# A nanobody against an antibiotic biosynthesis monooxygenase

Our target is an antibiotic biosynthesis monooxygenase from Rhodobacterales. The site combines a helical surface, where side chains can nestle, with a neighbouring strand that offers backbone hydrogen bonds.

Here is the target: MQLLIQNTTNDPEAWKNVFETDREAQAAAGLSLLQMWHAEGDPNAIWLLFEVSDRDRAQAWVDSPQSALHATRAGIIDSAVHFLQIA

And here is our starting nanobody: EVQLVESGGGLVQPGGSLRLSCAASGRTFRIGHMAWYRQAPGKGRELVAGIDSGGSTLYADSVKGRFTISRDNAKNTLYLQMNSLRPEDTAVYYCVAATEDPDPFNPGSARRRFYWGQGTLVTVSS

A model of the two together, with the target as the first chain:
């Protein structure tokens, strides 16, 4: 199971700082970062791929009030999440 | 889309109280999370308090016991009751709302957007 997230931020420096502070919560939710990108020529459009070891904990992390507050601290204005299975 | 308009800011003496309001309009039925942030002159934005649609709250340590966040879902309005105000509470206060749009054809997918108000100034000065 994998989780693909696309974040659009208006402050990529704040995003980097908040992302590093969130690593412990990611691990507690069973999330392991596999890859991080930004869109070609656009450091505001960030893509994340996680391995998911616990589908229910990952959903709880996505839905949590703490994740919503971290997103606003990170300058995120738009976020899309996709839980994915290997085809 | 969601629009947010804050009100209730002003000048108050230390130890005083203010009540901030944030009126939401537009696609308000999608709003899940709401929050207050503040920004003092020359500083970054910091979280003050957050509340979800079910009423669960979170506060910054600096305001616990003095500030109370609440929301009226029927009026689509967010509130911040600020008591025992201090000069360090001086800031522009911003309302934030997050919308959630689940994909009805893909239950593992959702989109979240964050909207900010223009802010209301609170000045605490003797």
């Amino acid at each position: 199971m994998q989780l693909l997230i696309q974040n659009t931020t208006n402050d990529p420096e704040a995003w980097k700082n908040v992302f590093e502070t969130d690593r412990e919560a990611q691990a507690a939710a069973g999330l392991s970062l596999l890859q991080m990108w930004h869109a070609e020529g656009d450091p505001n459009a960030i893509w994340l791929l996680f391995e998911v070891s616990d589908r229910d904990r990952a959903q709880a992390w996505v839905d949590s009030p703490q994740s919503a507050l971290h997103a606003t601290r990170a300058g995120i204005i738009d976020s899309a999440v996709h839980f994915l299975q290997i085809a | 889309e969601v629009q947010l308009v804050e009100s209730g800011g002003g000048l108050v003496q230390p130890g005083g109280s203010l009540r901030l309001s944030c009126a939401a309009s537009g696609r308000t039925f999608r709003i899940g999370h709401m929050a207050w942030y503040r920004q003092a002159p020359g500083k970054g934005r910091e979280l003050v308090a957050g509340i979800d649609s079910g009423g669960s709250t979170l506060y910054a340590d600096s305001v616990k016991g003095r500030f109370t966040i609440s929301r009226d879902n029927a009026k689509n309005t967010l509130y911040l009751q600020m008591n025992s105000l201090r000069p360090e509470d001086t800031a522009v206060y911003y309302c934030v709302a997050a919308t959630e749009d689940p994909d009805p054809f893909n239950p593992g997918s959702a989109r979240r957007r964050f909207y900010w108000g223009q802010g209301t100034l609170v000045t605490v000065s003797s």

Numbering runs sequentially along each chain, without an antibody scheme. All the structures and outcomes we discuss are computed predictions about the interface, and none is measured.

At the start, the binder's CDR3 loop runs along the target strand from Ile77 to Phe83. Its CDR1 residue His33 and framework residue Tyr37 meet the target's helical surface between Ala68 and Arg73. Each mutant is built on the best design so far and compared with it.

## The helical surface

We begin with tyrosine in place of the binder's Phe114. This CDR3 ring rests against target Ala71, Thr72, Ile76 and Ile77, and its backbone hydrogen-bonds with Ile77. Here's the takeaway: predicted binding holds about steady. Tyrosine keeps those contacts apart from Thr72, so the added hydroxyl appears to be tolerated. We stay with the starting design.

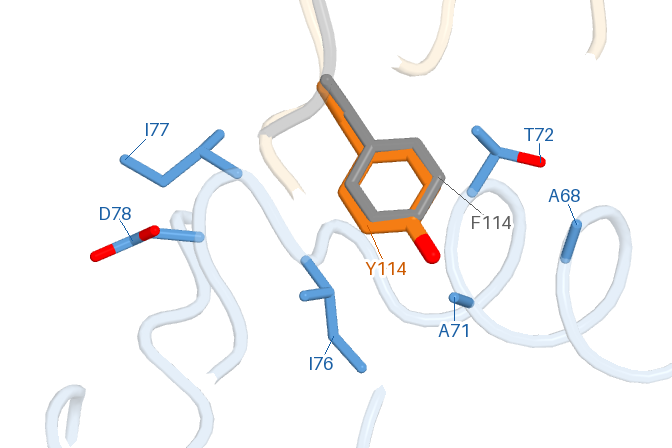
Tyrosine in place of Phe114 near target Ala71, Ile76 and Ile77, with the old side chain gray, the new one orange and target residues blue. The close-ups each come from a single predicted structure, whose polar contacts are dashed; the text counts only contacts that most of the models share.

Next comes phenylalanine in place of His33, which touches target Ala68 and Leu69. The prediction classes this mutant as affinity-enhancing. Phenylalanine keeps both partners and also reaches target Pro65. The patch is nonpolar, so it probably suits a hydrocarbon ring better than polar histidine. We carry Phe33 forward.

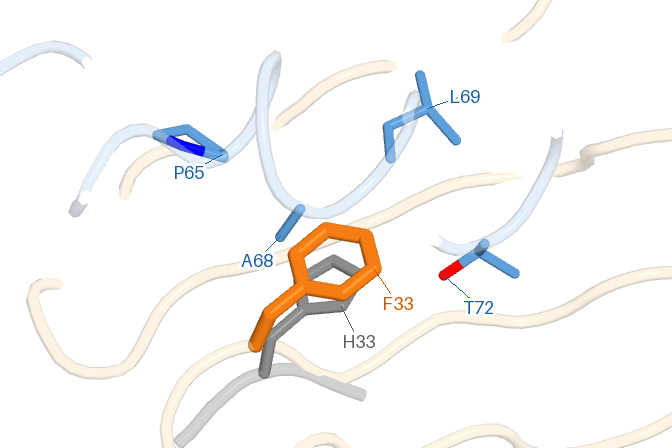
Phenylalanine in place of His33, beside target Pro65, Ala68 and Leu69.

Now consider leucine in place of Phe114, whose ring currently lies against target Ala71, Ile76 and Ile77. This mutation seems to diminish predicted affinity greatly. Leucine touches target Ala71, Thr72 and Ile76 and preserves the backbone bond, but it no longer packs against Ile77. A smaller, branched side chain probably cannot fill this space as a flat ring does.

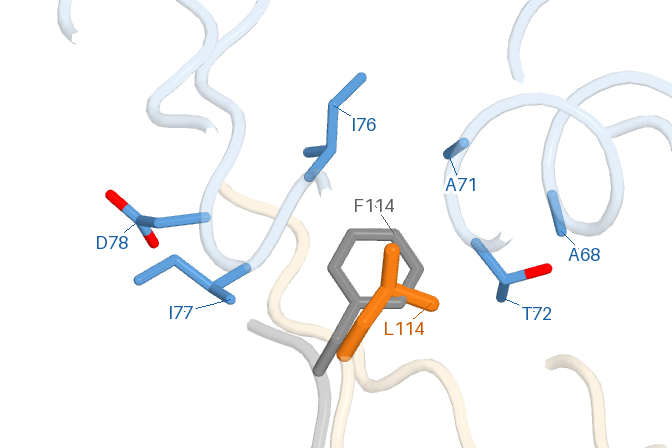
Leucine in place of Phe114, among target Ala71, Thr72, Ile76 and Ile77.

What about glutamine in place of Phe114, facing the same nonpolar residues? In the model, it weakens binding severely. Glutamine forms a hydrogen bond to target Thr72, but the ring's packing and the backbone bond to Ile77 both disappear. The polar contact apparently cannot repay that loss, and we keep Phe114.

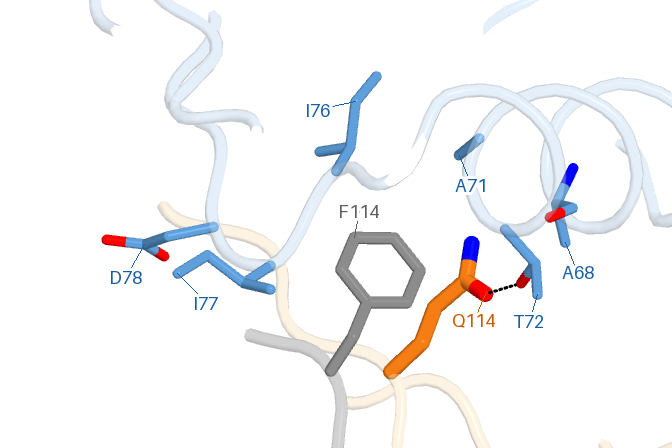
Glutamine in place of Phe114, with target Thr72, Ile76 and Ile77.

## The strand's end and the proline patch

Earlier in CDR3, we put arginine in place of Gly108, whose backbone hydrogen-bonds with that of target Phe83. The takeaway is that predicted binding deteriorates. The backbone bond survives, but the new positive charge sits close to target Arg55. Repulsion may contribute, as may the loss of glycine's flexibility. Gly108 stays.

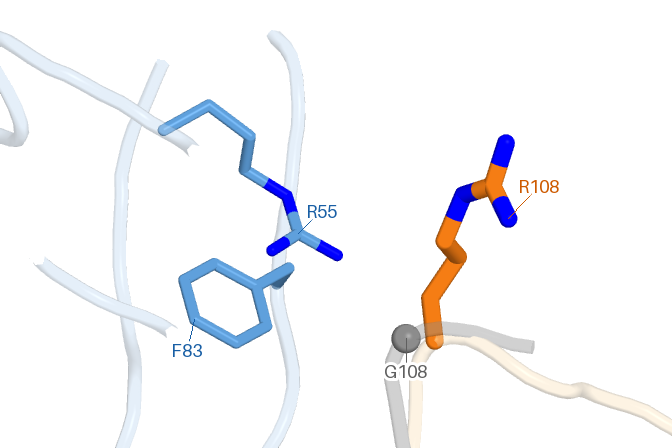
Arginine in place of Gly108, near target Arg55 and Phe83.

Back in CDR1, we have leucine in place of Phe33, which covers target Pro65, Ala68 and Leu69. The computed classification is roughly affinity-neutral. Leucine loses Pro65 but holds the others, suggesting that nonpolar character matters more here than a ring does. We retain Phe33.

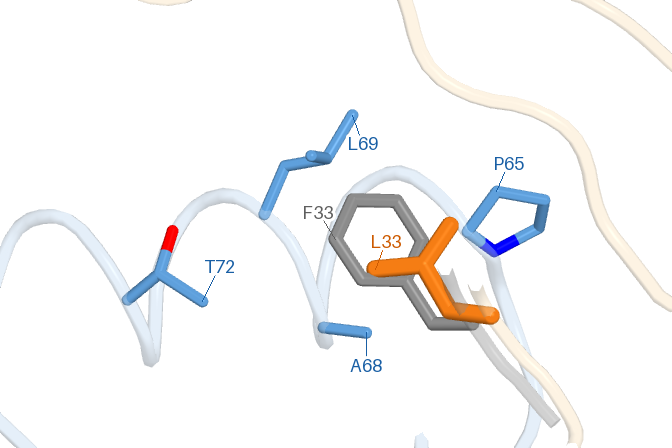
Leucine in place of Phe33, facing target Pro65, Ala68 and Leu69.

Take phenylalanine in place of Ser109, a CDR3 residue that hydrogen-bonds to target His82. This seems to leave modelled affinity essentially intact. The ring leans on His82, so packing may compensate for the missing hydrogen bond. The best design so far keeps its serine.

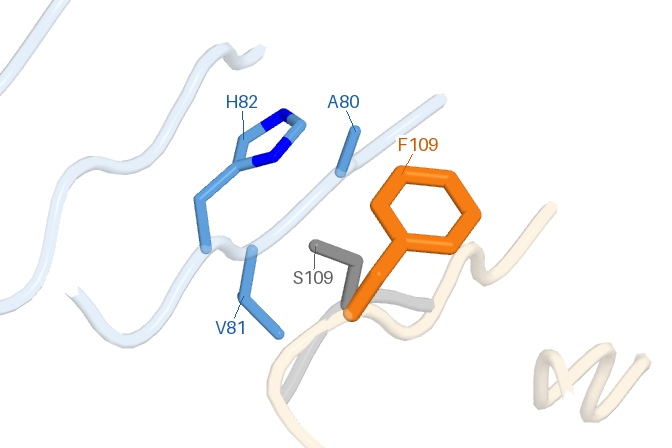
Phenylalanine in place of Ser109, alongside target Ala80, Val81 and His82.

Now put aspartate in place of Ser109, again starting from that bond to target His82. The mutation is predicted to weaken binding. Aspartate touches His82 and hydrogen-bonds both to it and to the backbone of target Phe83, but binder Gly108 loses its own bond with Phe83. The new side chain may be competing with the backbone pairing, and we leave it behind.

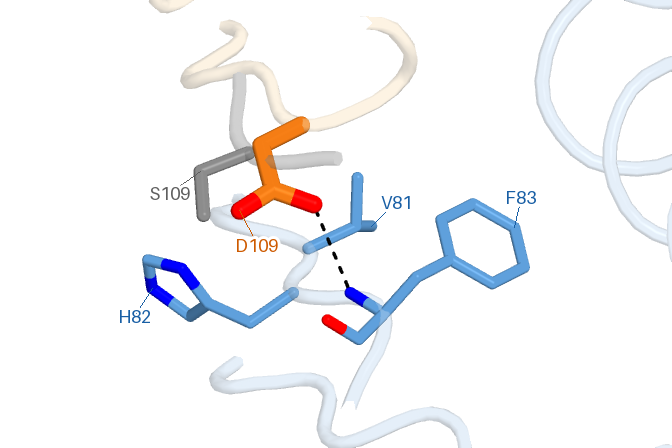
Aspartate in place of Ser109, with target Val81, His82 and Phe83.

In CDR2, we try isoleucine in place of Asp52, which lies against target Pro65. Our takeaway: expected binding stays about level. Isoleucine touches the same proline, and making this contact nonpolar brings no evident advantage. Asp52 remains.

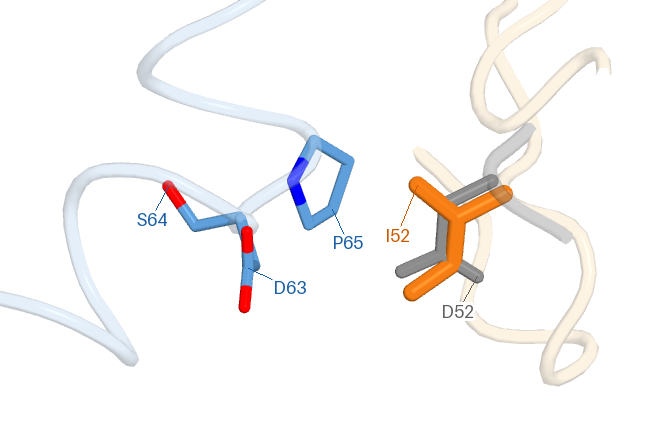
Isoleucine in place of Asp52, near target Asp63, Ser64 and Pro65.

The next mutant combines histidine in place of Leu58, proline in place of Gly108, threonine in place of Ser109 and lysine in place of Arg113. Beforehand, Leu58 contacts target Pro65 and Leu69, Gly108 and Ser109 bond with Phe83 and His82 respectively, and Arg113 just grazes Ile77 and Asp78. The prediction classes the combination as affinity-reducing.

His58 only brushes target Gln66, while Lys113 rests on Asp78. Pro108 lies against target Ala80, Val81 and His82, and Thr109 pairs with the Val81 backbone and touches Phe83. Proline has no backbone hydrogen to donate, which may explain this shift along the strand. We cannot separate that effect from the lost leucine contacts, and none of these mutations is kept.

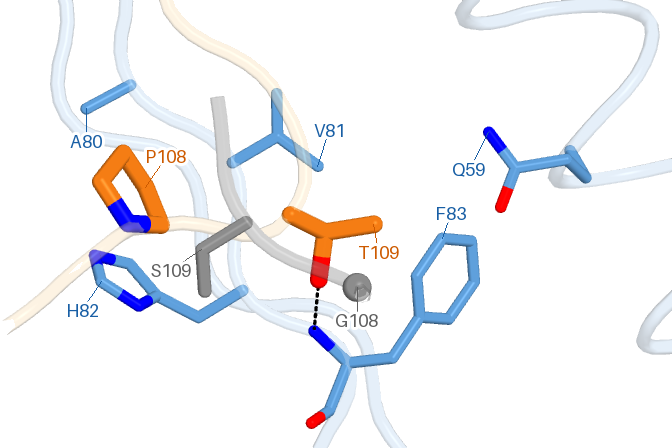
Proline in place of Gly108 and threonine in place of Ser109 near target Ala80 to Phe83, with the old binder laid onto the new pose.

## The middle of the strand and the adjoining helices

Here is serine in place of Ala110, whose backbone pairs with target Val81. It seems to enhance predicted affinity. The pairing persists, and neighbouring binder Arg111 now settles against target Ala80. Serine gains no contact of its own, so the explanation is uncertain, though the loop may sit a little differently. Ser110 joins Phe33 in the best design so far.

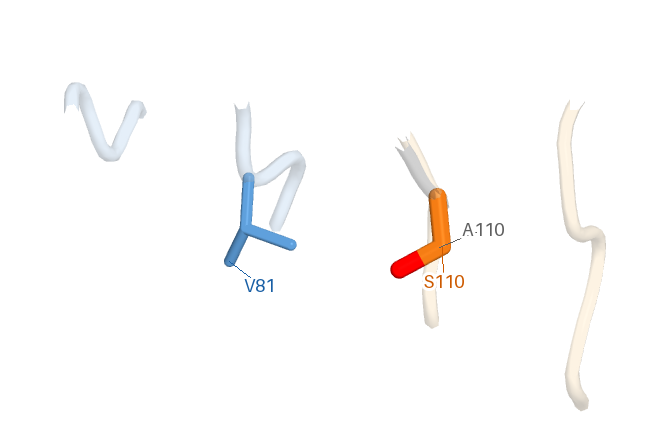
Serine in place of Ala110, next to target Val81.

Now combine glutamine in place of Phe33, glutamate in place of Val96, histidine in place of Gly108 and asparagine in place of Arg113. In that order, the old residues cover target Pro65 and Ala68, skim Thr72, bond with Phe83 and touch Asp78. The set is predicted to weaken binding drastically. No reliable bound arrangement emerges, so we cannot describe new contacts or blame any one mutation. We set it aside.

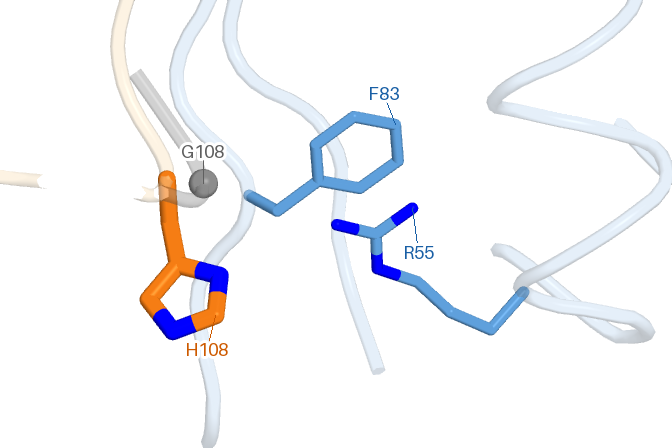
Histidine in place of Gly108, with target Arg55 and Phe83.

Another mutant has serine in place of Phe33, isoleucine in place of Leu58, glycine in place of Ser109 and threonine in place of Ser110. Going in, Phe33 and Leu58 share target Pro65, Phe33 also touches Ala68, and the serines bond with His82 and Val81. The takeaway here is that predicted binding deteriorates sharply. The model cannot place this binder with confidence. Losing the nonpolar side chain at position 33 is a plausible but unproven contributor, and nothing carries forward.

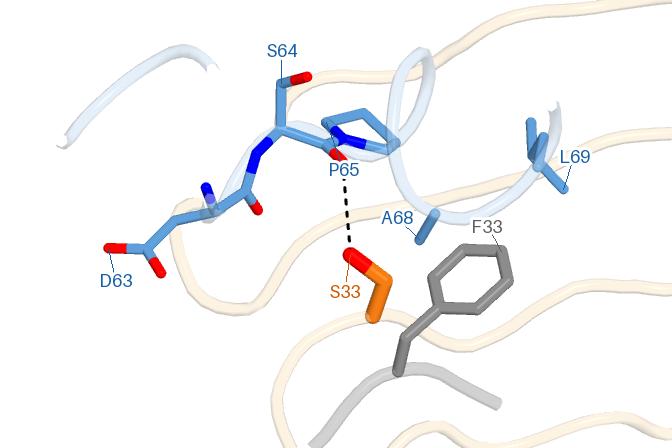
Serine in place of Phe33, with target Pro65, Ala68 and Leu69.

Let's turn to leucine in place of Arg112. The arginine hydrogen-bonds to the backbone of target Val62, while its own backbone pairs with Ser79. The computed classification is strongly affinity-reducing. Leucine keeps only the backbone pairing, and elsewhere binder Leu58, Ser109 and Arg111 lose packing contacts. It probably removes a link to the helix without supplying a substitute, so we keep arginine.

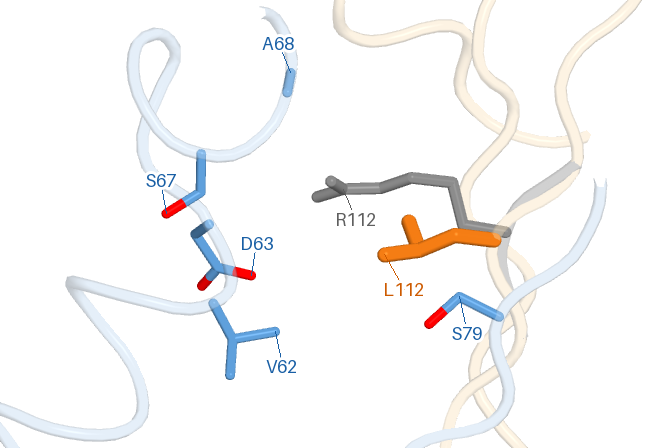
Leucine in place of Arg112, near target Val62, Asp63 and Ser79.

Next we have serine in place of Arg30, asparagine in place of Ser109, isoleucine in place of Arg112 and tyrosine in place of Phe114. Arg30 has no lasting target contact, Ser109 engages target His82, and Arg112 links Val62 and Ser79. Phe114 now lies among target Ala68, Ala71, Thr72, Ile76 and Ile77. Together, the mutations seem to diminish predicted affinity.

Ser30 likewise finds no steady partner, Asn109 touches His82 without the hydrogen bond, and Tyr114 preserves the ring's contacts. Ile112 loses the Val62 link, as leucine did, which makes it a suspect, although this mutant does not isolate it. The best design so far is unchanged.

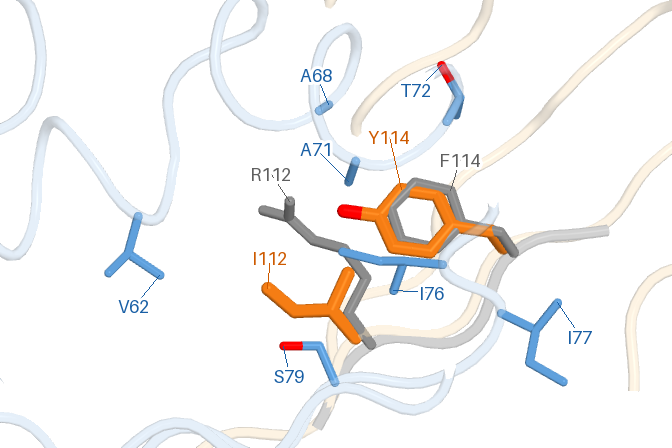
Tyrosine in place of Phe114 and isoleucine in place of Arg112, with target Val62, Ala71, Ile76 and Ser79.

Now take tyrosine in place of Gly32, lysine in place of Glu100, phenylalanine in place of Arg112 and tyrosine in place of Phe114. Gly32 and Glu100 have no consistent partners, Arg112 bridges target Val62 and Ser79, and Phe114 fills its patch around Ile76. This combination is predicted to strengthen binding greatly.

Tyr32 reaches target Ala68. Lys100 forms a salt bridge with target Asp63, a negative charge that Glu100 approaches in several other designs. Phe112 keeps the backbone pairing and packs against target Val62 and Val81, while Tyr114 maintains the ring's contacts. Binder Tyr37 and Val96 also engage the helical surface more fully. Complementary charge and broader packing probably both help, but no single mutation can claim the credit. We carry all four forward.

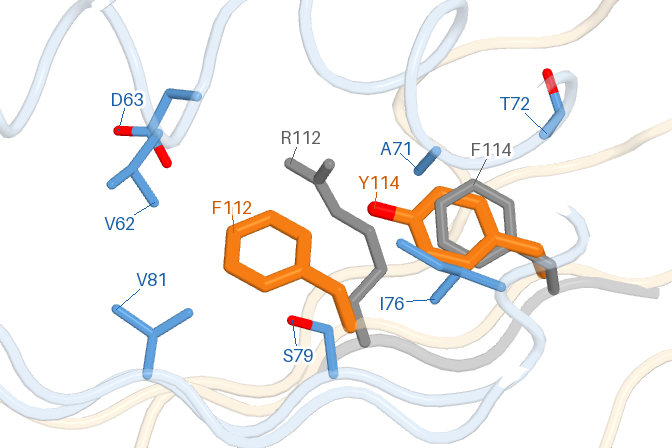
Tyrosine in place of Phe114 and phenylalanine in place of Arg112, with target Val62, Ala71, Ile76 and Val81.

From there, we put leucine in place of Phe33, arginine in place of Gly108, asparagine in place of Ser109 and aspartate in place of Ser110. Phe33 covers target Pro65, Ala68 and Leu69, and the others bond with Phe83, His82 and Val81 respectively. The takeaway is that computed binding deteriorates.

Leu33 lets go of Pro65, Arg108 has no stable contact, and Asn109 trades its hydrogen bond for packing against Val81 and His82. Asp110 keeps its backbone bond but sits near negatively charged target Asp63. Lost bonds and repulsion could both matter, and we keep none of these mutations.

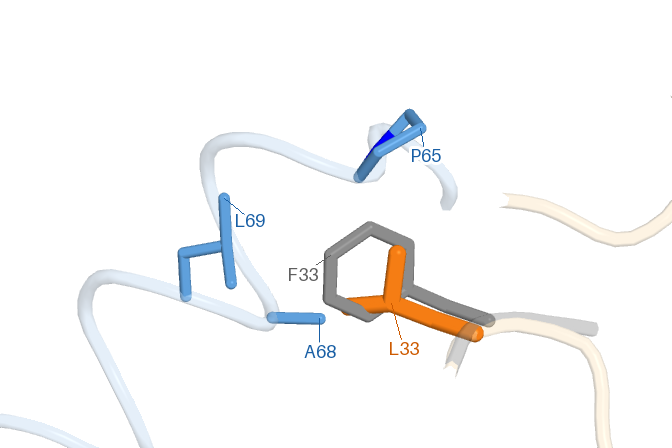
Leucine in place of Phe33, beside target Pro65, Ala68 and Leu69.

Consider histidine in place of Val96, methionine in place of Gly108, tyrosine in place of Ser110 and leucine in place of Tyr114. Val96 touches target Thr72, Gly108 and Ser110 pair with Phe83 and Val81, and Tyr114 spans the patch from Ala68 to Ile77. The prediction classes this mutant as strongly affinity-reducing.

The backbone pairings survive, and Tyr110 touches target Phe83. His96 hydrogen-bonds to target Thr72, while binder Tyr37 loses its bonds to Thr72 and Leu69. Leu114 packs only against Ala71 and Ile76, and given leucine's earlier result there, it probably contributes to the loss. We set this mutant aside.

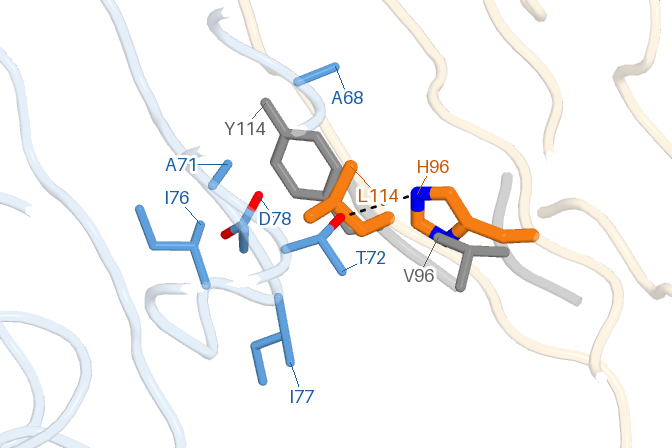
Leucine in place of Tyr114 and histidine in place of Val96, near target Ala71, Thr72, Ile76 and Ile77.

## The interface as a whole

The best design overall differs from the start by carrying Tyr32, Phe33, Lys100, Ser110, Phe112 and Tyr114. Its predicted binding is far better, and its interface is modelled with confidence.

Here is its sequence: EVQLVESGGGLVQPGGSLRLSCAASGRTFRIYFMAWYRQAPGKGRELVAGIDSGGSTLYADSVKGRFTISRDNAKNTLYLQMNSLRPEDTAVYYCVAATKDPDPFNPGSSRFRYYWGQGTLVTVSS

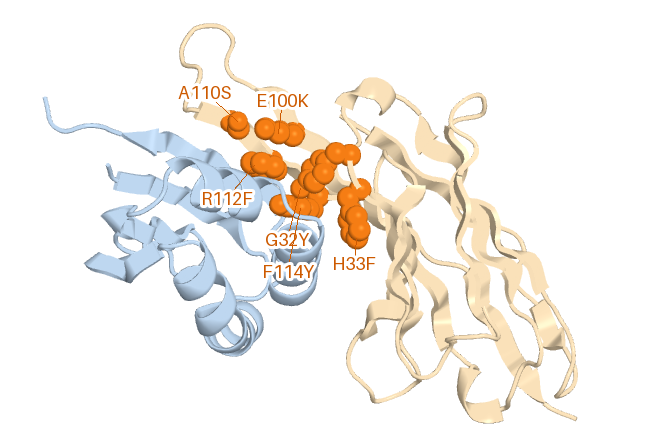
The whole final complex, with the target pale blue, the binder pale orange and side chains that differ from the start as orange spheres.

So what does this target want? Along its strand, the predictions favor backbone pairing through binder positions 108, 110, 112 and 114, supported by salt bridges from Arg111 and Arg113 to target Asp78. They favor glycine at 108 and serine at 110, while 109 accepts serine or phenylalanine.

Against the helical surface, they favor an aromatic ring at binder position 114 and a nonpolar side chain at 33, with Tyr37's hydrogen bonds intact. Tyrosine at 32, lysine at 100 and phenylalanine at 112 are supported as a group. The predictions argue against leucine or glutamine at 114, arginine at 108, aspartate at 109, and a side chain at 112 that loses touch with target Val62.